Scientist: The target is a UPF0033 domain-containing protein from Alphaproteobacteria.

Target sequence: MRKVSKKDTENFILDISNEVCPITFVKVKILLEKMSTGSVAKILVKKGEALKNVPKSIEEDGHSILKKTKREDNNYLLLVKKNKQ

Starting binder: GIRRIKRDLRIVARKTQRRVNFIKRLLKRVRRKRLRKMVRQALYNNKALVKFIRDIVADRSLSEADLRKLLRAIRKAHMELIRKLANLIRKINQ

All structures and outcomes discussed here are computed predictions, with no experimental measurement behind them.

What does N45F, in the binder's second helix, do?

Colleague: Predicted affinity decreases. Binder N45 rests against target C21 and hydrogen-bonds to target E49, whereas the variant cannot be placed reliably. Phenylalanine is bulkier and cannot make that bond, which may explain the loss. The starting design remains the incumbent.

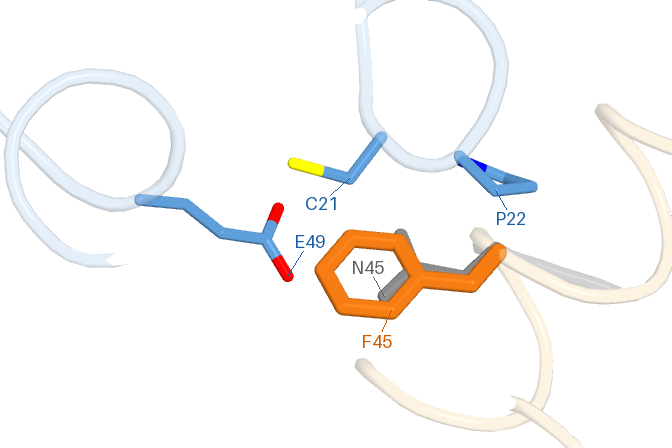
N45F is overlaid on the earlier pose near target C21, P22 and E49, with the old side chain gray, the new one orange and target residues blue. Here and below, any dashes link polar atoms that lie close in one sampled model; a bond that most other predictions lack is treated as absent in the text.

Scientist: What about F52W+I74S, in the second and third helices?

Colleague: The modelled interaction gets weaker. Binder F52 lies against target I23 and V26, and binder I74 grazes V26. The variant has no dependable pose. A larger ring may fit poorly, or serine may remove useful nonpolar bulk, but this step cannot separate the two.

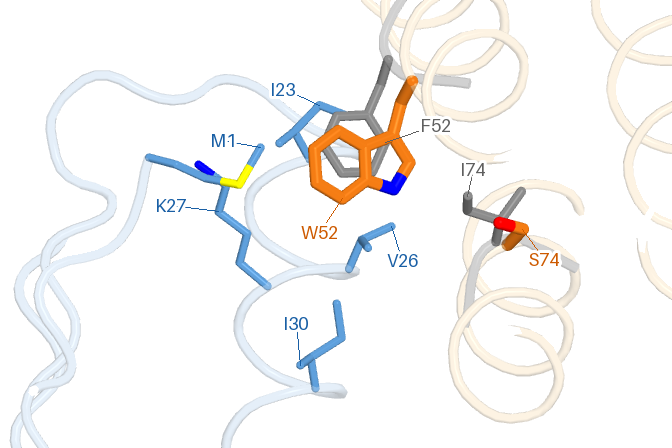
F52W+I74S is shown with target M1, I23, V26, K27 and I30.

Scientist: How does K69R+K76M, in the third helix, fare?

Colleague: Predicted affinity is much higher, and this becomes the incumbent. Binder R69 keeps the lysine's contact with target E33 and also reaches target K34, despite their like charges. Binder M76 lies against target K29 as K76 did, but without a positive charge. Relieved repulsion there is plausible, though neither replacement can be credited alone.

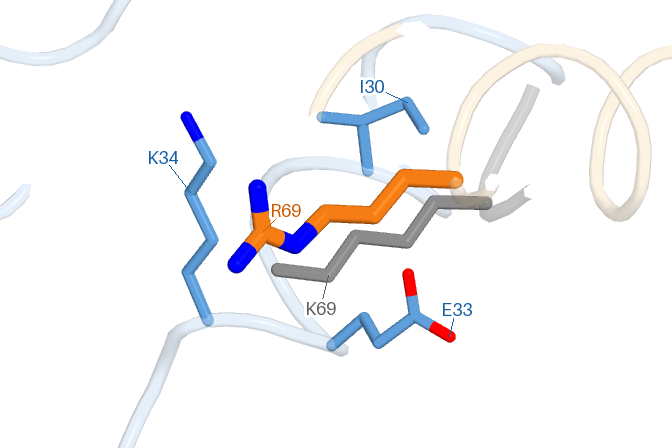
K69R is shown with target I30, E33 and K34.

Scientist: On that background, what does N45F+D66W give?

Colleague: A large decrease in predicted affinity. The phenylalanine again removes the amide that bonds to target E49, while tryptophan replaces a third-helix aspartate that brushes target K34. No trustworthy pose emerges, so the tryptophan's share of the damage is unclear.

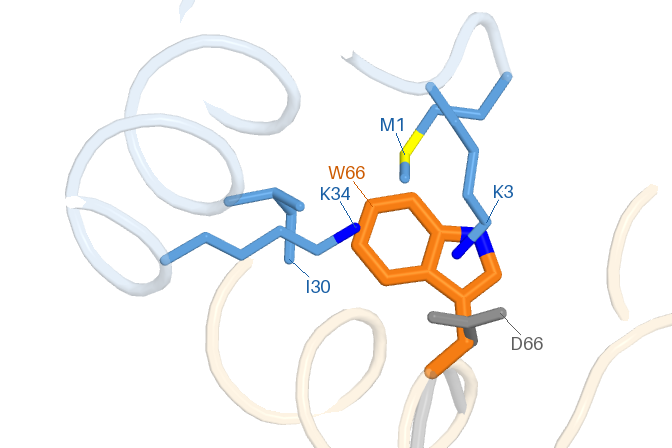
D66W is overlaid on the earlier pose near target M1, K3, I30 and K34.

Scientist: And L81R, further along the third helix?

Colleague: It is expected to reduce affinity. Both side chains contact target P22, but a charged arginine is probably a poorer partner than leucine for the nonpolar proline ring. Elsewhere, binder R69 loses its contact with target K34.

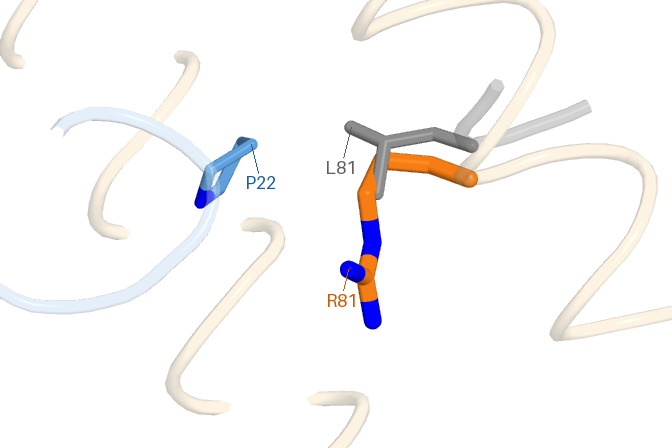
L81R is shown beside target P22.

Scientist: What happens with R69Q?

Colleague: Predicted affinity is lower, so arginine stays. Glutamine trades packing against target E33 and K34 for contact with target I30 and a hydrogen bond to E33. Binder N45 also loses its bond to target E49. That loss, or the missing positive charge near E33, may outweigh the new contacts.

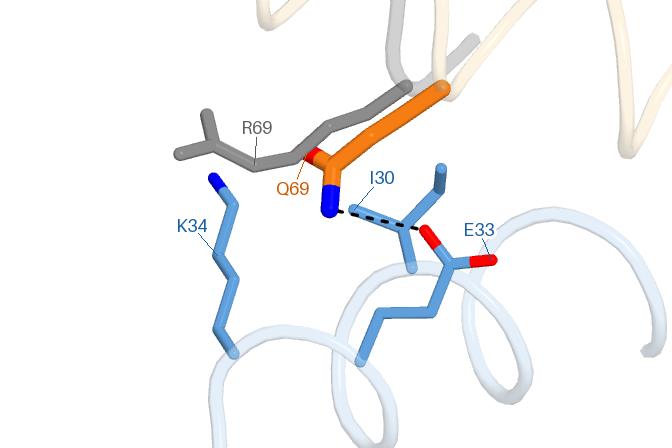
R69Q is shown with target I30, E33 and K34.

Scientist: How about L49K+A77L?

Colleague: The modelled interaction gets far weaker. Binder L49 and A77 meet target P22 from the second and third helices, and with both replaced the binder's placement becomes uncertain. Lysine may bury a charge and leucine may crowd a space suited to alanine; either could be responsible.

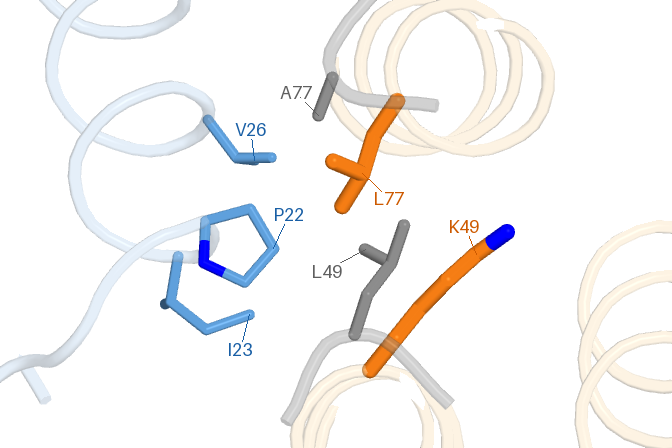
L49K+A77L is shown with target P22, I23 and V26.

Scientist: What does F52Q do?

Colleague: Predicted affinity decreases. The binder adopts a different pose, in which Q52 hydrogen-bonds to the backbone of target N18 and V20 and lies against target E19. These polar contacts apparently do not make up for phenylalanine's hydrophobic packing against target I23 and V26.

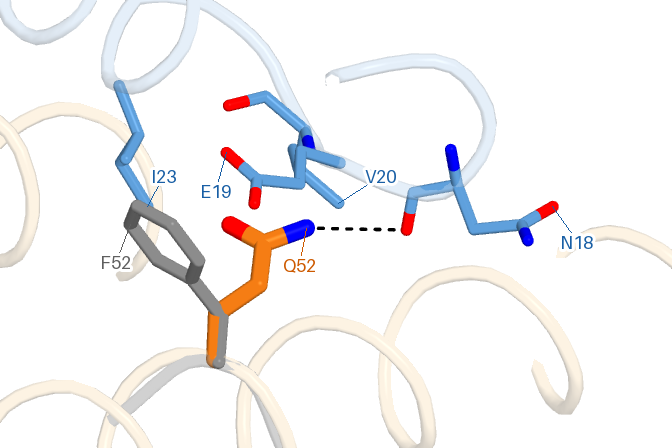
F52Q is shown with target N18, E19, V20 and I23, with the old binder overlaid on the new pose.

Scientist: And L49F?

Colleague: Predicted affinity increases, making this the incumbent. Binder F49 still meets target P22, and aromatic faces often stack well against proline. One helical turn away, binder N45 gains contact with target V20 and a hydrogen bond to the backbone of target C21, suggesting that the helix sits better against this loop.

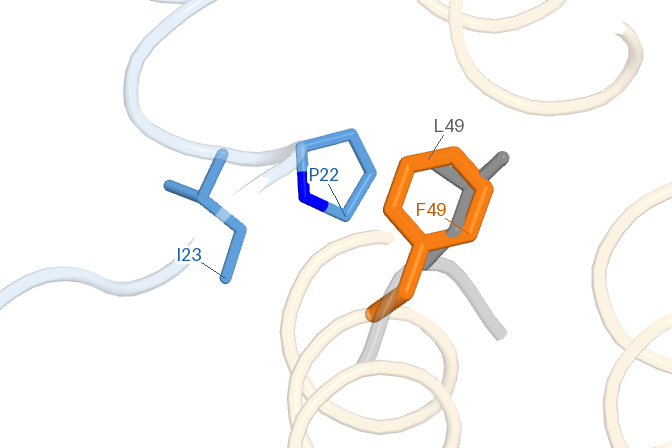
L49F is shown with target P22 and I23.

Scientist: What comes of M38E, earlier in the second helix?

Colleague: Predicted affinity is essentially unchanged. Neither side chain makes a lasting contact with the target, which probably explains why the new charge matters so little. The incumbent keeps M38.

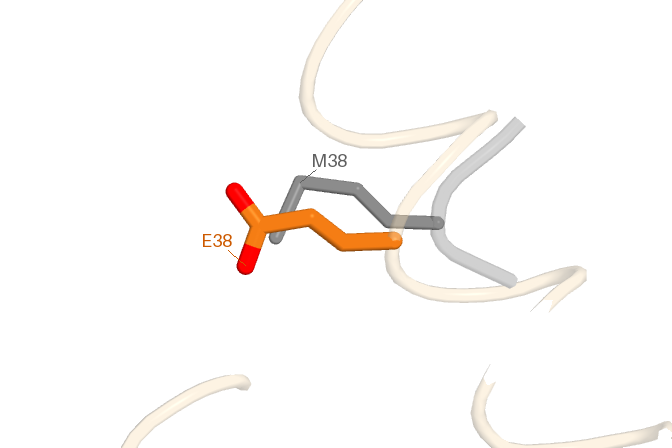
M38E is shown with no target residue near enough to draw.

Scientist: How does N45I+A73Y compare?

Colleague: This pair is expected to reduce affinity. Binder I45 only skims target V20, C21 and P22, without asparagine's hydrogen bonds to the C21 backbone and target E49. In the third helix, Y73 keeps alanine's contact with target V26, adds target K29 and I30, and bonds to target E33. Binder R69 gains I30 too, but binder I74 loses V26 and binder A77 loses target F25. The added contacts seem not to repay those lost.

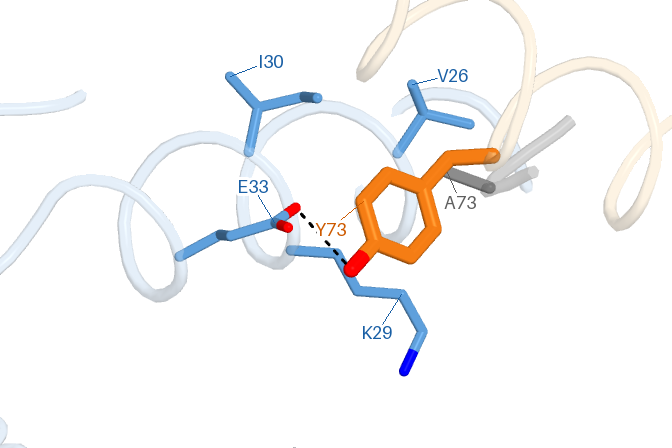
A73Y is shown with target V26, K29, I30 and E33.

Scientist: What about A48Y+M76I?

Colleague: Predicted affinity is much lower. In the second helix, Y48 presses against target V20 and I23, which alanine hardly reached, while binder N45 loses V20 and its bond to the target C21 backbone. The incumbent's M76 touches target F25 and K29, but I76 keeps only F25. Tyrosine may wedge the helix off the loop, and isoleucine may lack methionine's reach.

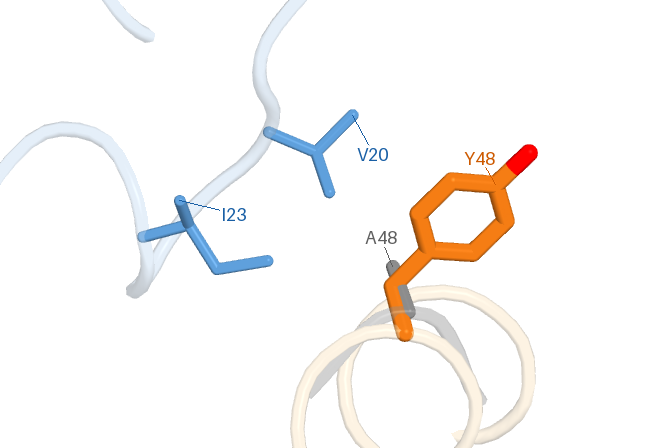
A48Y is shown with target V20 and I23.

Scientist: And I74F?

Colleague: The modelled interaction gets weaker. Both side chains lie against target V26, so the contacts do not explain the difference.

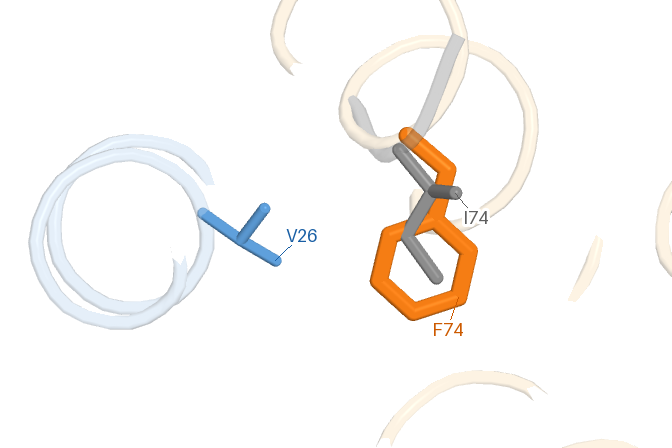
I74F is shown beside target V26.

Scientist: What is the effect of N45D+R72H?

Colleague: Predicted affinity decreases sharply. Binder D45 keeps contact with target V20 but loses the packing against target C21 and the hydrogen bonds to its backbone and target E49. Aspartate lacks asparagine's donor group and may repel E49. In the third helix, H72 gives up arginine's salt bridge to target E33. Both losses could contribute.

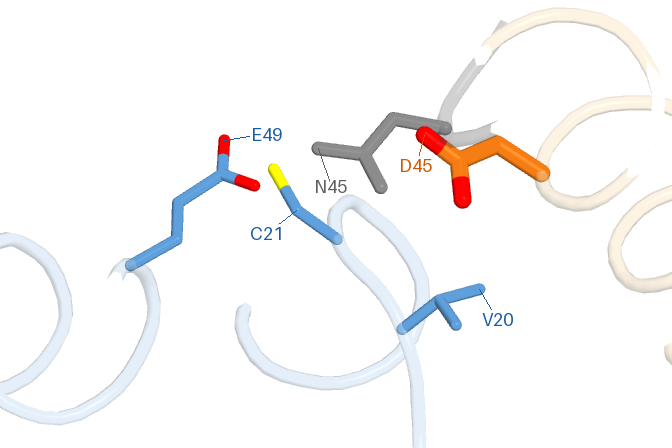
N45D is shown with target V20, C21 and E49.

Scientist: How does F52L+R69K turn out?

Colleague: It is expected to reduce affinity greatly. The binder shifts, with L52 leaving target I23 to lie against V26, K27 and I30. Binder F49 moves from target P22 to I23, and binder Y44 and N45 lose target V20 and C21, respectively. Binder I56 gains target I30 and binder D59 forms a salt bridge with target K34, apparently too little to offset the loosened hold on the loop. Binder position 69 makes only glancing contact before and after.

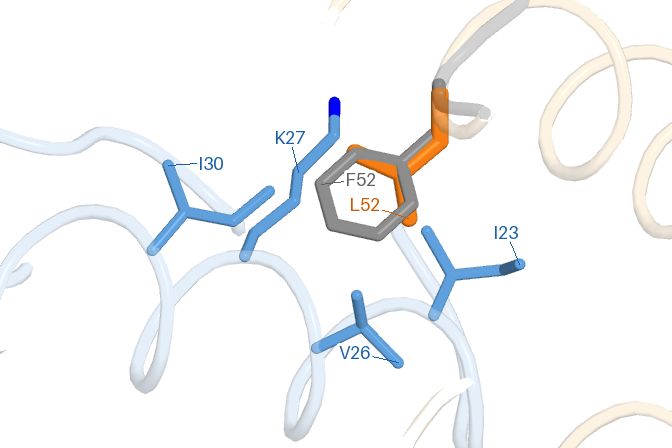
F52L is shown with target I23, V26, K27 and I30, with the old binder overlaid on the new pose.

Scientist: What does E80I, in the third helix, do?

Colleague: Predicted affinity is higher, and the replacement joins the incumbent. Glutamate had no stable target contact, whereas I80 settles against target F25, a plausible hydrophobic gain. Binder A77 loses F25, but binder A73 gains target K29 and binder K84 gains target C21.

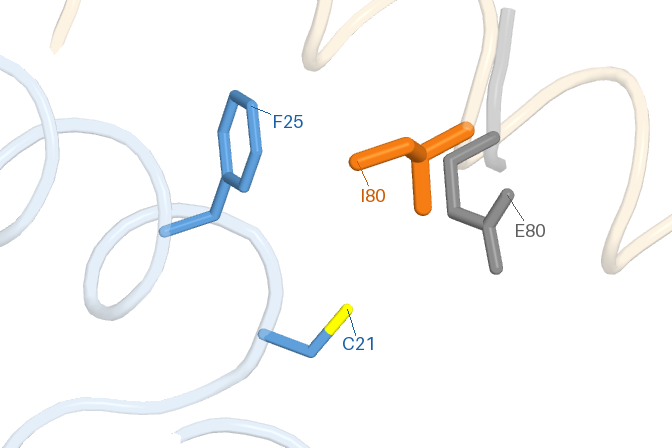
E80I is shown with target C21 and F25.

Scientist: And L70Y, in the same helix?

Colleague: The modelled interaction stays about as strong, so the incumbent keeps L70. Tyrosine retains leucine's contact with target I30 and adds target V26, while binder R69 regains target K34. There seems to be room for a ring, without a clear reward.

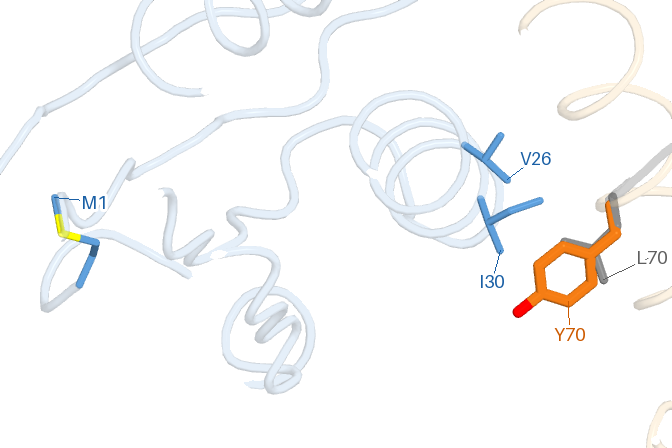
L70Y is shown with target M1, V26 and I30.

Scientist: What about F52I?

Colleague: Predicted affinity is about the same, and F52 stays. Isoleucine keeps target I23 and V26 and adds K27 as the pose shifts. Binder N45 and F49 gain I23, and binder I56 gains target I30. However, binder Y44 and N45 lose target V20, and N45 loses its bond to the target C21 backbone. Gains and losses appear to cancel.

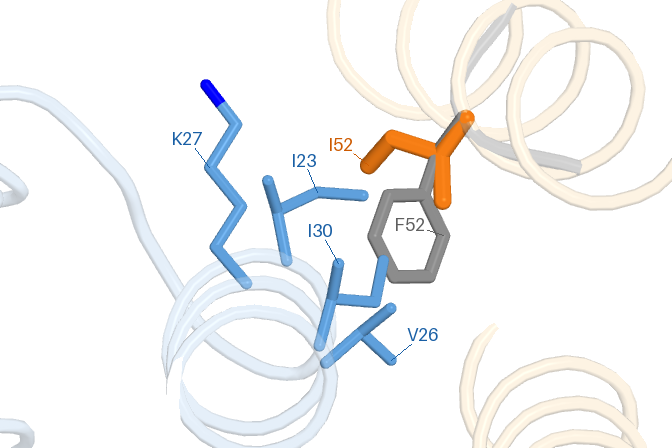
F52I is shown with target I23, V26, K27 and I30, with the old binder overlaid on the new pose.

Scientist: Which design ranks highest overall?

Colleague: The one carrying L49F+K69R+K76M+E80I, with a confidently modelled interface and much higher predicted affinity than the start.

Its sequence: GIRRIKRDLRIVARKTQRRVNFIKRLLKRVRRKRLRKMVRQALYNNKAFVKFIRDIVADRSLSEADLRRLLRAIRMAHMILIRKLANLIRKINQ

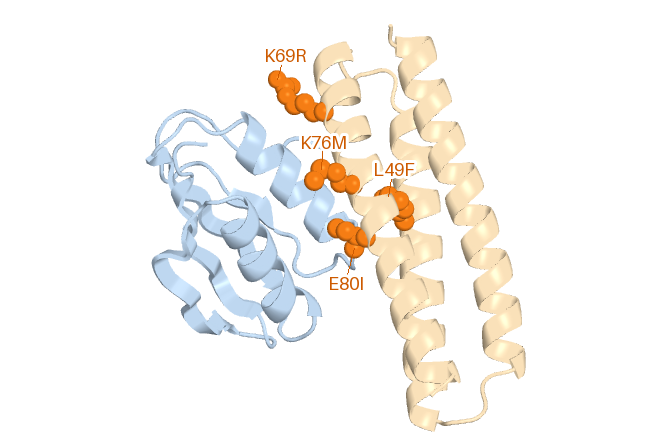
The whole final complex shows the target in pale blue, the binder in pale orange and side chains that differ from the start as orange spheres.

Scientist: So what does this target want from a binder?

Colleague: The predictions favor nonpolar packing across the target's V20 to P22 loop and the helix that follows. Binder Y44 covers target V20, while an aromatic F49, a small A77 and an aliphatic L81 surround target P22. Binder position 52 needs a hydrophobic side chain that reaches target I23 and V26, as phenylalanine and isoleucine do. Binder M76 and I80 cover target F25, binder A73 and I74 meet target V26, and leucine or tyrosine at binder position 70 covers target I30.

Among polar residues, they favor binder N45 for its bond to the target C21 backbone, and arginine over glutamine at binder position 69. In the final model, binder D66, R72 and K84 form salt bridges with target K34, E33 and E49, respectively, though no step isolates their value.

The predictions argue against positive charge beside target P22, glutamine at binder position 52, and phenylalanine at 45 or 74. Extra bulk at binder positions 48, 73 and 77 is also suspect, although that evidence comes only from paired replacements. New contacts tend not to pay when they cost the binder its hold on the target loop.